# Designing a nanobody against a Microbispora AMP-binding enzyme

Target, the enzyme or one domain of it: MRGQPGGAGSPGPCGGSRFPEIADSLVIDTGQLGREGRLLLFVTLAEGAELSGELVSRLRTALRTELSPRHVPDEIHVVPGIPRTLSGKKLEVPVRKILLGTPVEKAANPDAMANPEVLAHFTPQQ

Starting nanobody, numbered sequentially along its chain: EVQLQESGGGLVQAGGSLRLSCAASGSSIRNSVMGWYRQAPGKQREVVAVISSLGIPYYVDSVKGRFTISRDNAKNTVYLQMNSLKPEDTAVYYCNVVWLTEDVTDEWGKGTLVTVSS

The two are predicted to dock like this:
């Protein structure tokens, strides 16, 4: 779980008025004990937005500046939604498990989610 | 120098299919996010589909189930398979690649016209 630098009522580093192109976002570190992983940024694009090099550059700068220098993502993925609980909290642990190979049905309980259908979009492909 | 070349556009009847290709030269696409965008006459350019370096695709709602984006890193090419085409899909289609290098860069193709007649 990453820290919550914005606090209640404030946008995170990749949301709100700073990034009108971004409707939602999630950062996942796939690293394991003793093994280096990849840092993955998932974004939901706002209507009419493009994933331009300029936007990507601004996103990477914001992550480096506001979270830590090592929060520069190795990969960026566009998805239709970020998995969230019924109360609106991001589902980081289930997404990380799916990315590391856990089948979707074992990684999360769909009855506890606001948007269980989006989990299918986090399965890696070759 | 990096260049993107789209192909596969043309005139097609509604309900038909086209396959667009975008071949990159000058740099590998392996560490990149690739996408197709379109601009209809009198409208702003809009996202159609995006595919990540891991092959995770994204589609705008209006094309889900009809269009498929794919990438072939060995051929340095991204594809857009367009099925069940509608007149509202008529637009110039642009390929875009964003390289996730230390200095982020992107390139756009020159576009390929798709016309869908009713």
């Amino acid at each position: 779980m990453r820290g919550q630098p914005g606090g209640a009522g404030s946008p995170g580093p990749c949301g709100g008025s700073r990034f009108p192109e971004i409707a939602d976002s999630l950062v996942i570190d796939t690293g394991q004990l003793g093994r280096e992983g990849r840092l993955l940024l998932f974004v939901t694009l706002a209507e009419g937005a493009e994933l331009s090099g300029e936007l990507v550059s601004r996103l990477r700068t914001a992550l480096r500046t506001e979270l830590s220098p090592r929060h520069v993502p190795d990969e960026i993925h566009v998805v239709p939604g970020i998995p969230r609980t019924l109360s609106g909290k991001k589902l980081e642990v289930p997404v990380r498990k799916i990315l590391l190979g856990t089948p979707v049905e074992k990684a999360a309980n769909p009855d506890a989610m606001a948007n269980p259908e989006v989990l299918a979009h986090f399965t890696p492909q070759q | 120098e990096v260049q993107l070349q789209e192909s596969g556009g043309g005139l097609v009847q509604a309900g038909g299919s086209l396959r667009l290709s975008c071949a990159a030269s000058g740099s590998s696409i392996r560490n990149s996010v690739m996408g197709w965008y379109r601009q209809a006459p009198g409208k702003q350019r809009e996202v159609v589909a995006v595919i990540s370096s891991l092959g995770i695709p994204y589609y705008v709602d209006s094309v889900k189930g009809r269009f498929t984006i794919s990438r072939d890193n060995a051929k340095n090419t991204v594809y857009l398979q367009m099925n069940s085409l509608k007149p509202e899909d008529t637009a110039v289609y642009y390929c875009n690649v964003v390289w996730l290098t230390e200095d982020v860069t992107d390139e756009w193709g020159k576009g390929t016209l798709v016309t869908v007649s009713s």

However plausible they look, all structures and binding effects here are computed rather than measured.

## N31Y/L100F

Problem: What do two aromatic rings, in CDR1 and CDR3, do to the starting design?

Solution: They are predicted to destabilize the complex greatly. Binder N31 has no steady contact and L100 rests against target E75, but the changed design has no reliable pose. Either ring could be responsible.

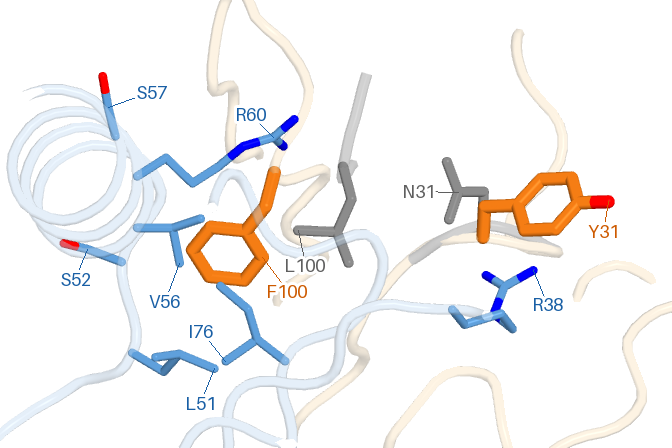
N31Y/L100F laid onto the parent's pose near target L51, V56, R60 and I76, with old side chains gray, new ones orange and target residues blue. In every panel, a dashed line is a polar contact in that particular model; only those that persist from model to model count as bonds in the text.

## N96D

Problem: How does an acid fare in place of this CDR3 amide?

Solution: Strong destabilization is predicted. Binder N96 only grazes target L51, yet no dependable pose remains. A charge beside that nonpolar side chain may be costly.

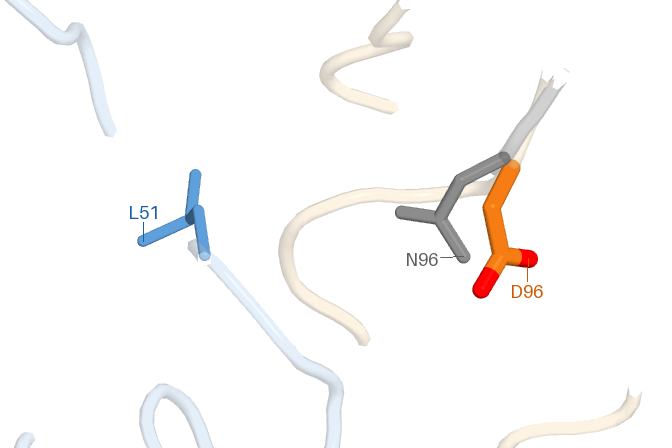
N96D laid onto the parent's pose beside target L51.

## G55A/V104F

Problem: What follows from adding a methyl in CDR2 and a ring in CDR3?

Solution: The pair is predicted to destabilize the complex severely. Binder G55 just brushes target Q125, while V104 nestles against target G53, V56, S57 and R60. The pose becomes uncertain, perhaps through crowding of that helix, though neither change is tested alone.

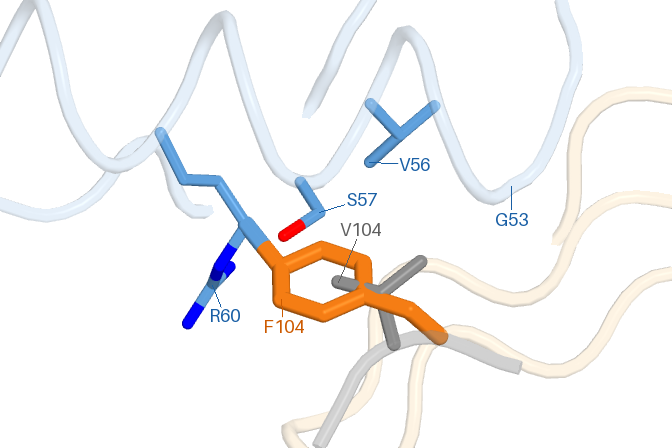
V104F with target G53, V56, S57 and R60.

## G55N

Problem: What if this CDR2 glycine becomes asparagine?

Solution: The change is predicted to stabilize the complex. Where glycine scarcely reaches target Q125, N55 packs against it and forms a backbone-to-backbone hydrogen bond. Binder I56 gains contact with target P124, and binder P57 and the I69 backbone engage Q125, suggesting that the loop now secures the target's tail. This design becomes the parent.

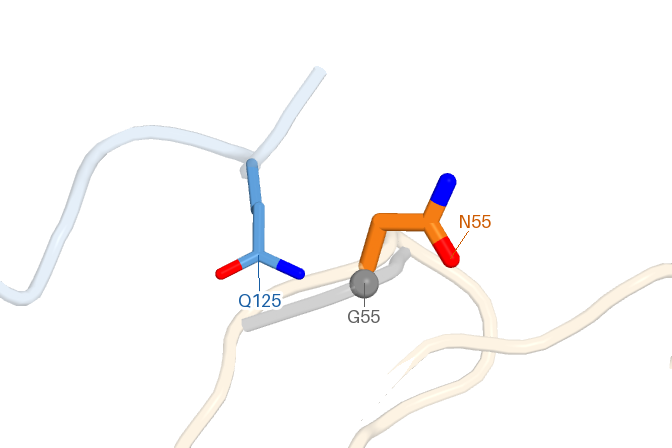
G55N beside target Q125.

## I56W/D106T

Problem: How does the parent respond to a bulkier CDR2 residue and one less acid in CDR3?

Solution: The predicted complex is greatly destabilized. Binder I56 lies against target H77 and P124, and D106 hydrogen-bonds to the target G53 backbone. With no credible pose left, crowding by tryptophan and loss of that bond are both possible causes.

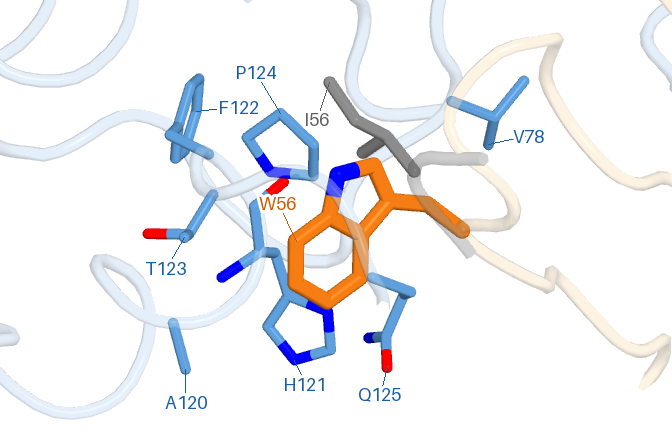
I56W near target V78, H121 and P124.

## L100T/D106G

Problem: What happens when two CDR3 side chains shrink?

Solution: A large destabilization is predicted. Binder T100 only skims target R60, whereas leucine packs against target E75, and G106 loses the hold on target G53. The pose moves: binder W99 finds target V56 and L59, but binder V33 and Y37 let go of target L51. The new contacts apparently cannot compensate.

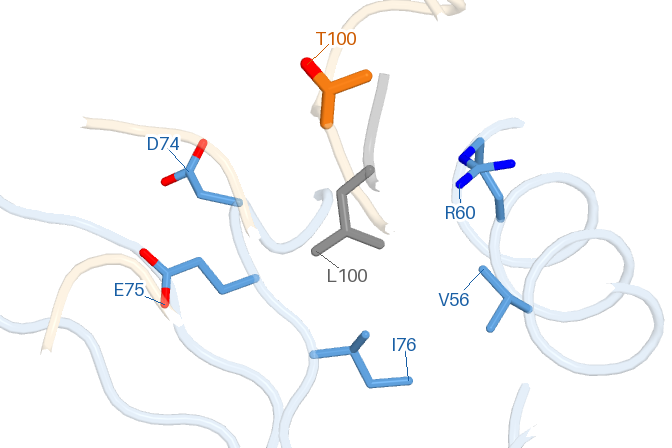
L100T with target R60, E75 and I76.

## V33W/I56E

Problem: What comes of tryptophan in CDR1 and glutamate in CDR2?

Solution: Together they are predicted to destabilize the complex sharply, leaving no reliable pose. Binder V33 offers a small nonpolar surface to target L51, as I56 does to target H77 and P124. Bulk at the first site or charge at the second could be at fault.

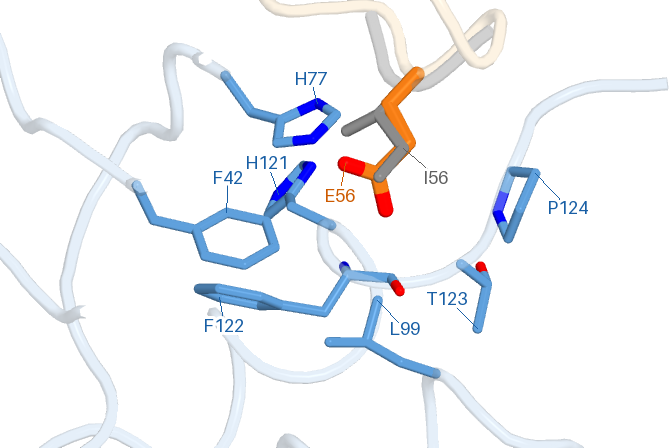
I56E laid onto the parent's pose near target F42, H77 and P124.

## D103E

Problem: What is the effect of lengthening a CDR3 acid by one carbon?

Solution: It is predicted to destabilize the complex heavily. Neither acid touches the target steadily, although the hydrogen bond from binder I69 to target Q125 disappears. The contacts do not explain so large an effect.

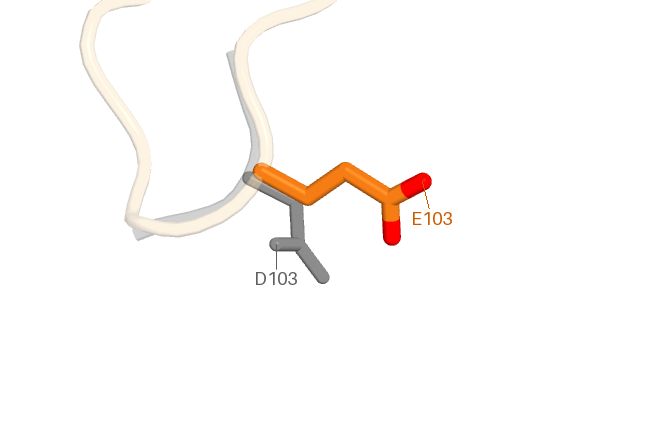
D103E, with no target residue near enough to draw.

## N55T

Problem: How does threonine compare with asparagine in CDR2?

Solution: Threonine is predicted to destabilize the complex greatly. Binder T55 hydrogen-bonds to the backbone of target Q125, but the backbone-to-backbone bond, the packing and the link from binder I69 all go. Its branching close to the main chain may disfavor the loop shape that asparagine allows.

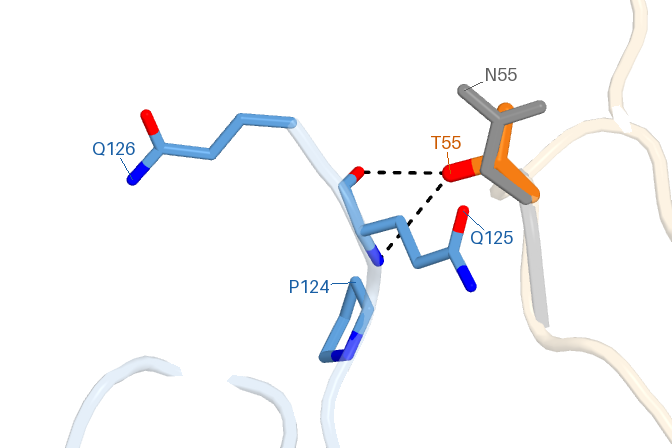
N55T with target P124, Q125 and Q126.

## I56L/T101R

Problem: What do an isoleucine isomer in CDR2 and arginine in CDR3 bring?

Solution: The prediction is a much destabilized complex. Binder L56 still meets target H77 and P124, and the R101 backbone still bonds to target R60. However, binder N55 and I69 lose their backbone bonds to target Q125, and binder V98 leaves target G53. Preserved local contacts can hide losses elsewhere.

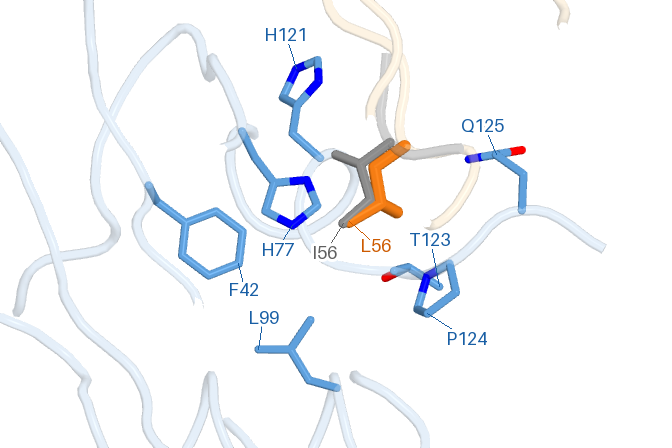
I56L with target F42, H77 and P124.

## N55G/D106E

Problem: What if glycine returns to CDR2 while a CDR3 acid lengthens?

Solution: This is predicted to destabilize the complex severely, and the pose is unresolved. Glycine undoes the earlier gain at target Q125, while glutamate may overshoot the target G53 backbone that binder D106 reaches.

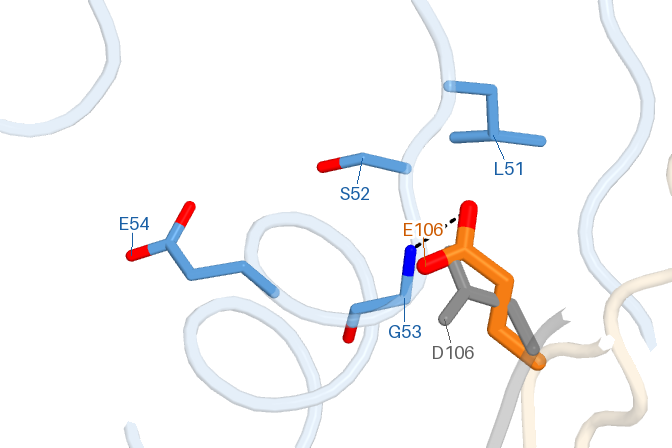
D106E near target S52, G53 and E54.

## S52E/S53G

Problem: What results from replacing two neighboring CDR2 serines?

Solution: Major destabilization is predicted, with no trustworthy pose. Binder S52 hydrogen-bonds to target H77, and binder S53 lightly touches target E75. Glutamate may be too long or repelled by the target's nearby acids, and glycine may loosen the loop.

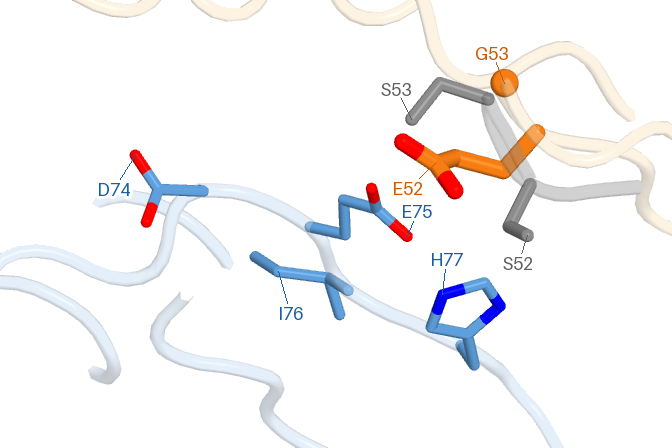
S52E/S53G with target D74, E75, I76 and H77.

## I56T/Y59D

Problem: How do two more polar side chains fare in CDR2?

Solution: They are predicted to destabilize the complex. Binder T56 keeps target H77 but loses P124, and D59 gives up tyrosine's faint contact with target Q125. The hydrogen bond from binder S52 to target H77 and the N55 backbone bond to Q125 also vanish, suggesting a loosened loop.

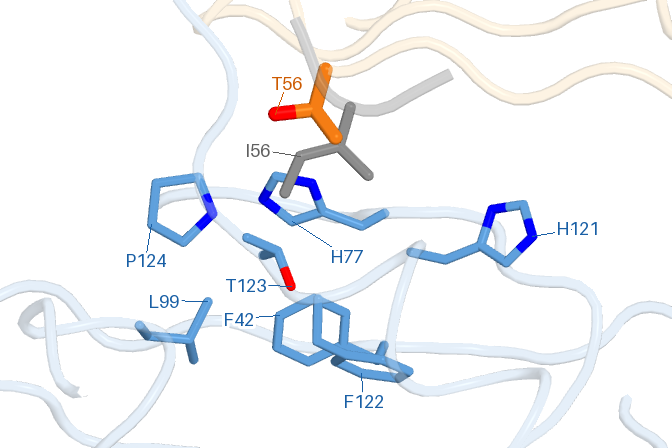
I56T with target F42, H77 and P124.

## D106N

Problem: What happens when this CDR3 acid becomes an amide?

Solution: The complex is predicted to be strongly destabilized, and no reliable pose emerges. Binder D106 bonds to the target G53 backbone at the start of a helix, where exposed NH groups often favor a negative charge. Asparagine has a similar size but lacks that charge, which may be the reason.

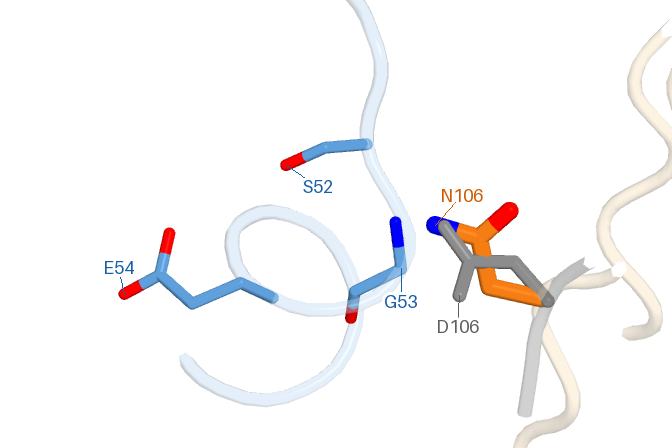
D106N with target S52, G53 and E54.

## I56V

Problem: What does removing one carbon from this CDR2 residue do?

Solution: It is predicted to destabilize the complex drastically. Binder I56 spans target H77 and P124, while valine yields no convincing pose. Isoleucine's precise length and shape seem to matter.

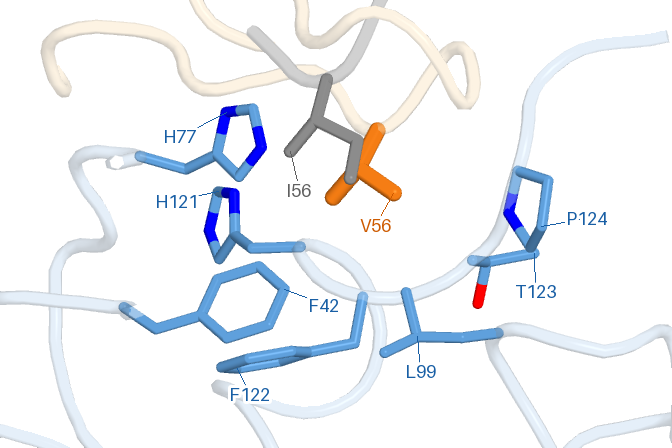
I56V with target F42, H77 and P124.

## V33L

Problem: How does one extra carbon in CDR1 play out?

Solution: A large destabilization is again predicted. Binder L33 retains target L51, and L100 gains target I76, but binder L54 loses target E75 and I56 loses target H77 and P124. The longer side chain may nudge CDR2 away.

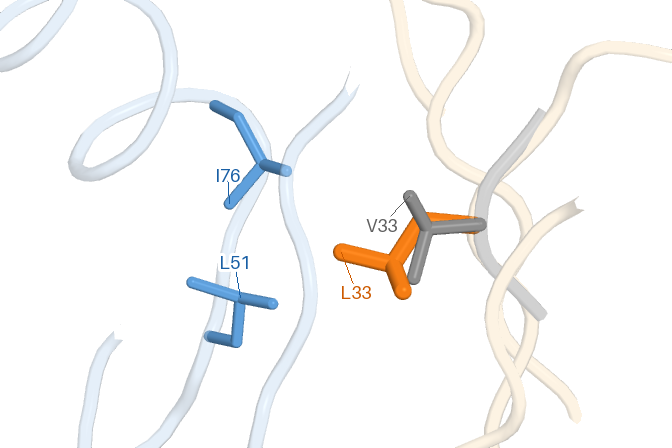
V33L with target L51 and I76.

## P57V/V98I

Problem: What follows from valine for a CDR2 proline and isoleucine for a CDR3 valine?

Solution: The pair is predicted to stabilize the complex, and this design becomes the parent. Binder V57 stays against target Q125, while I98 extends valine's contacts with target G53 and V56 to L51 and S52. Binder N55 adds a bond to the Q125 backbone and L100 reaches target I76, although the V33 contact with target L51 and the I69 bond are lost. Fuller packing at 98 may help, but neither change is isolated.

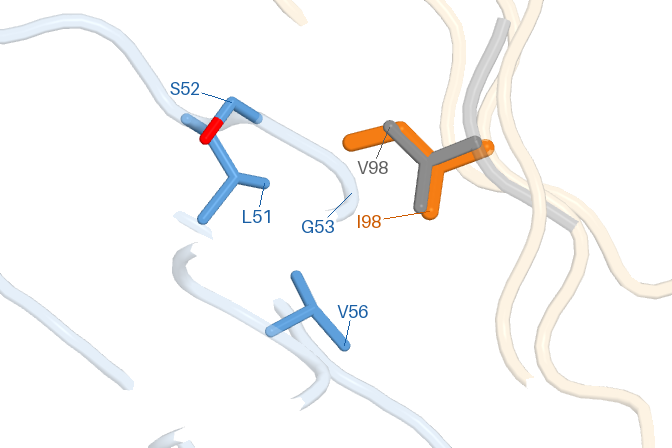
V98I with target L51, S52, G53 and V56.

## I98Q

Problem: How does a polar side chain fare at this CDR3 position?

Solution: Glutamine is predicted to destabilize the complex greatly. Binder Q98 only grazes target V56, surrendering isoleucine's broad packing. The pose shifts, and binder Y37 and R45 part from target E50. This patch probably needs a nonpolar partner.

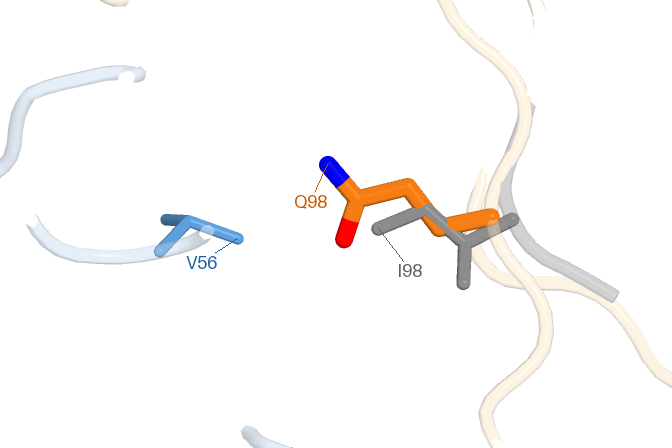
I98Q beside target V56, with the parent laid onto the new pose.

## What this target wants

The best design carries G55N/P57V/V98I. It is predicted to stabilize the complex greatly relative to the start, and its modelled interface is confident.

Final sequence: EVQLQESGGGLVQAGGSLRLSCAASGSSIRNSVMGWYRQAPGKQREVVAVISSLNIVYYVDSVKGRFTISRDNAKNTVYLQMNSLKPEDTAVYYCNVIWLTEDVTDEWGKGTLVTVSS

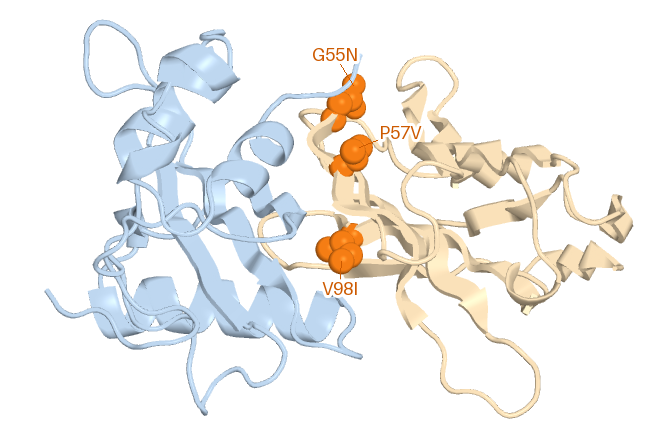
The final complex, with the target pale blue, the binder pale orange and changed side chains as orange spheres.

Along the target's G53 to R60 helix, the predictions favor aliphatic side chains at binder I98, L100 and V104, with aspartate at 106 bonding to the target G53 backbone. At the target's E75 to V78 strand, they favor small, polar binder S52 against H77, flanked by nonpolar V50, L54, I56 and Y58. At the target's tail, they favor binder N55 bonding to Q125, with V57 alongside.

In the binder's framework, Y37 bonds to the target L51 backbone and R45 forms a salt bridge with target E50, though neither is tested by a change.

The predictions disfavor glutamine at binder position 98, aspartate at 96, asparagine at 106, threonine at 55, valine at 56, leucine at 33 and glutamate at 103. Every design that adds an aromatic ring also fares poorly, though always with a second change. Even similar side chains are seldom interchangeable in these models.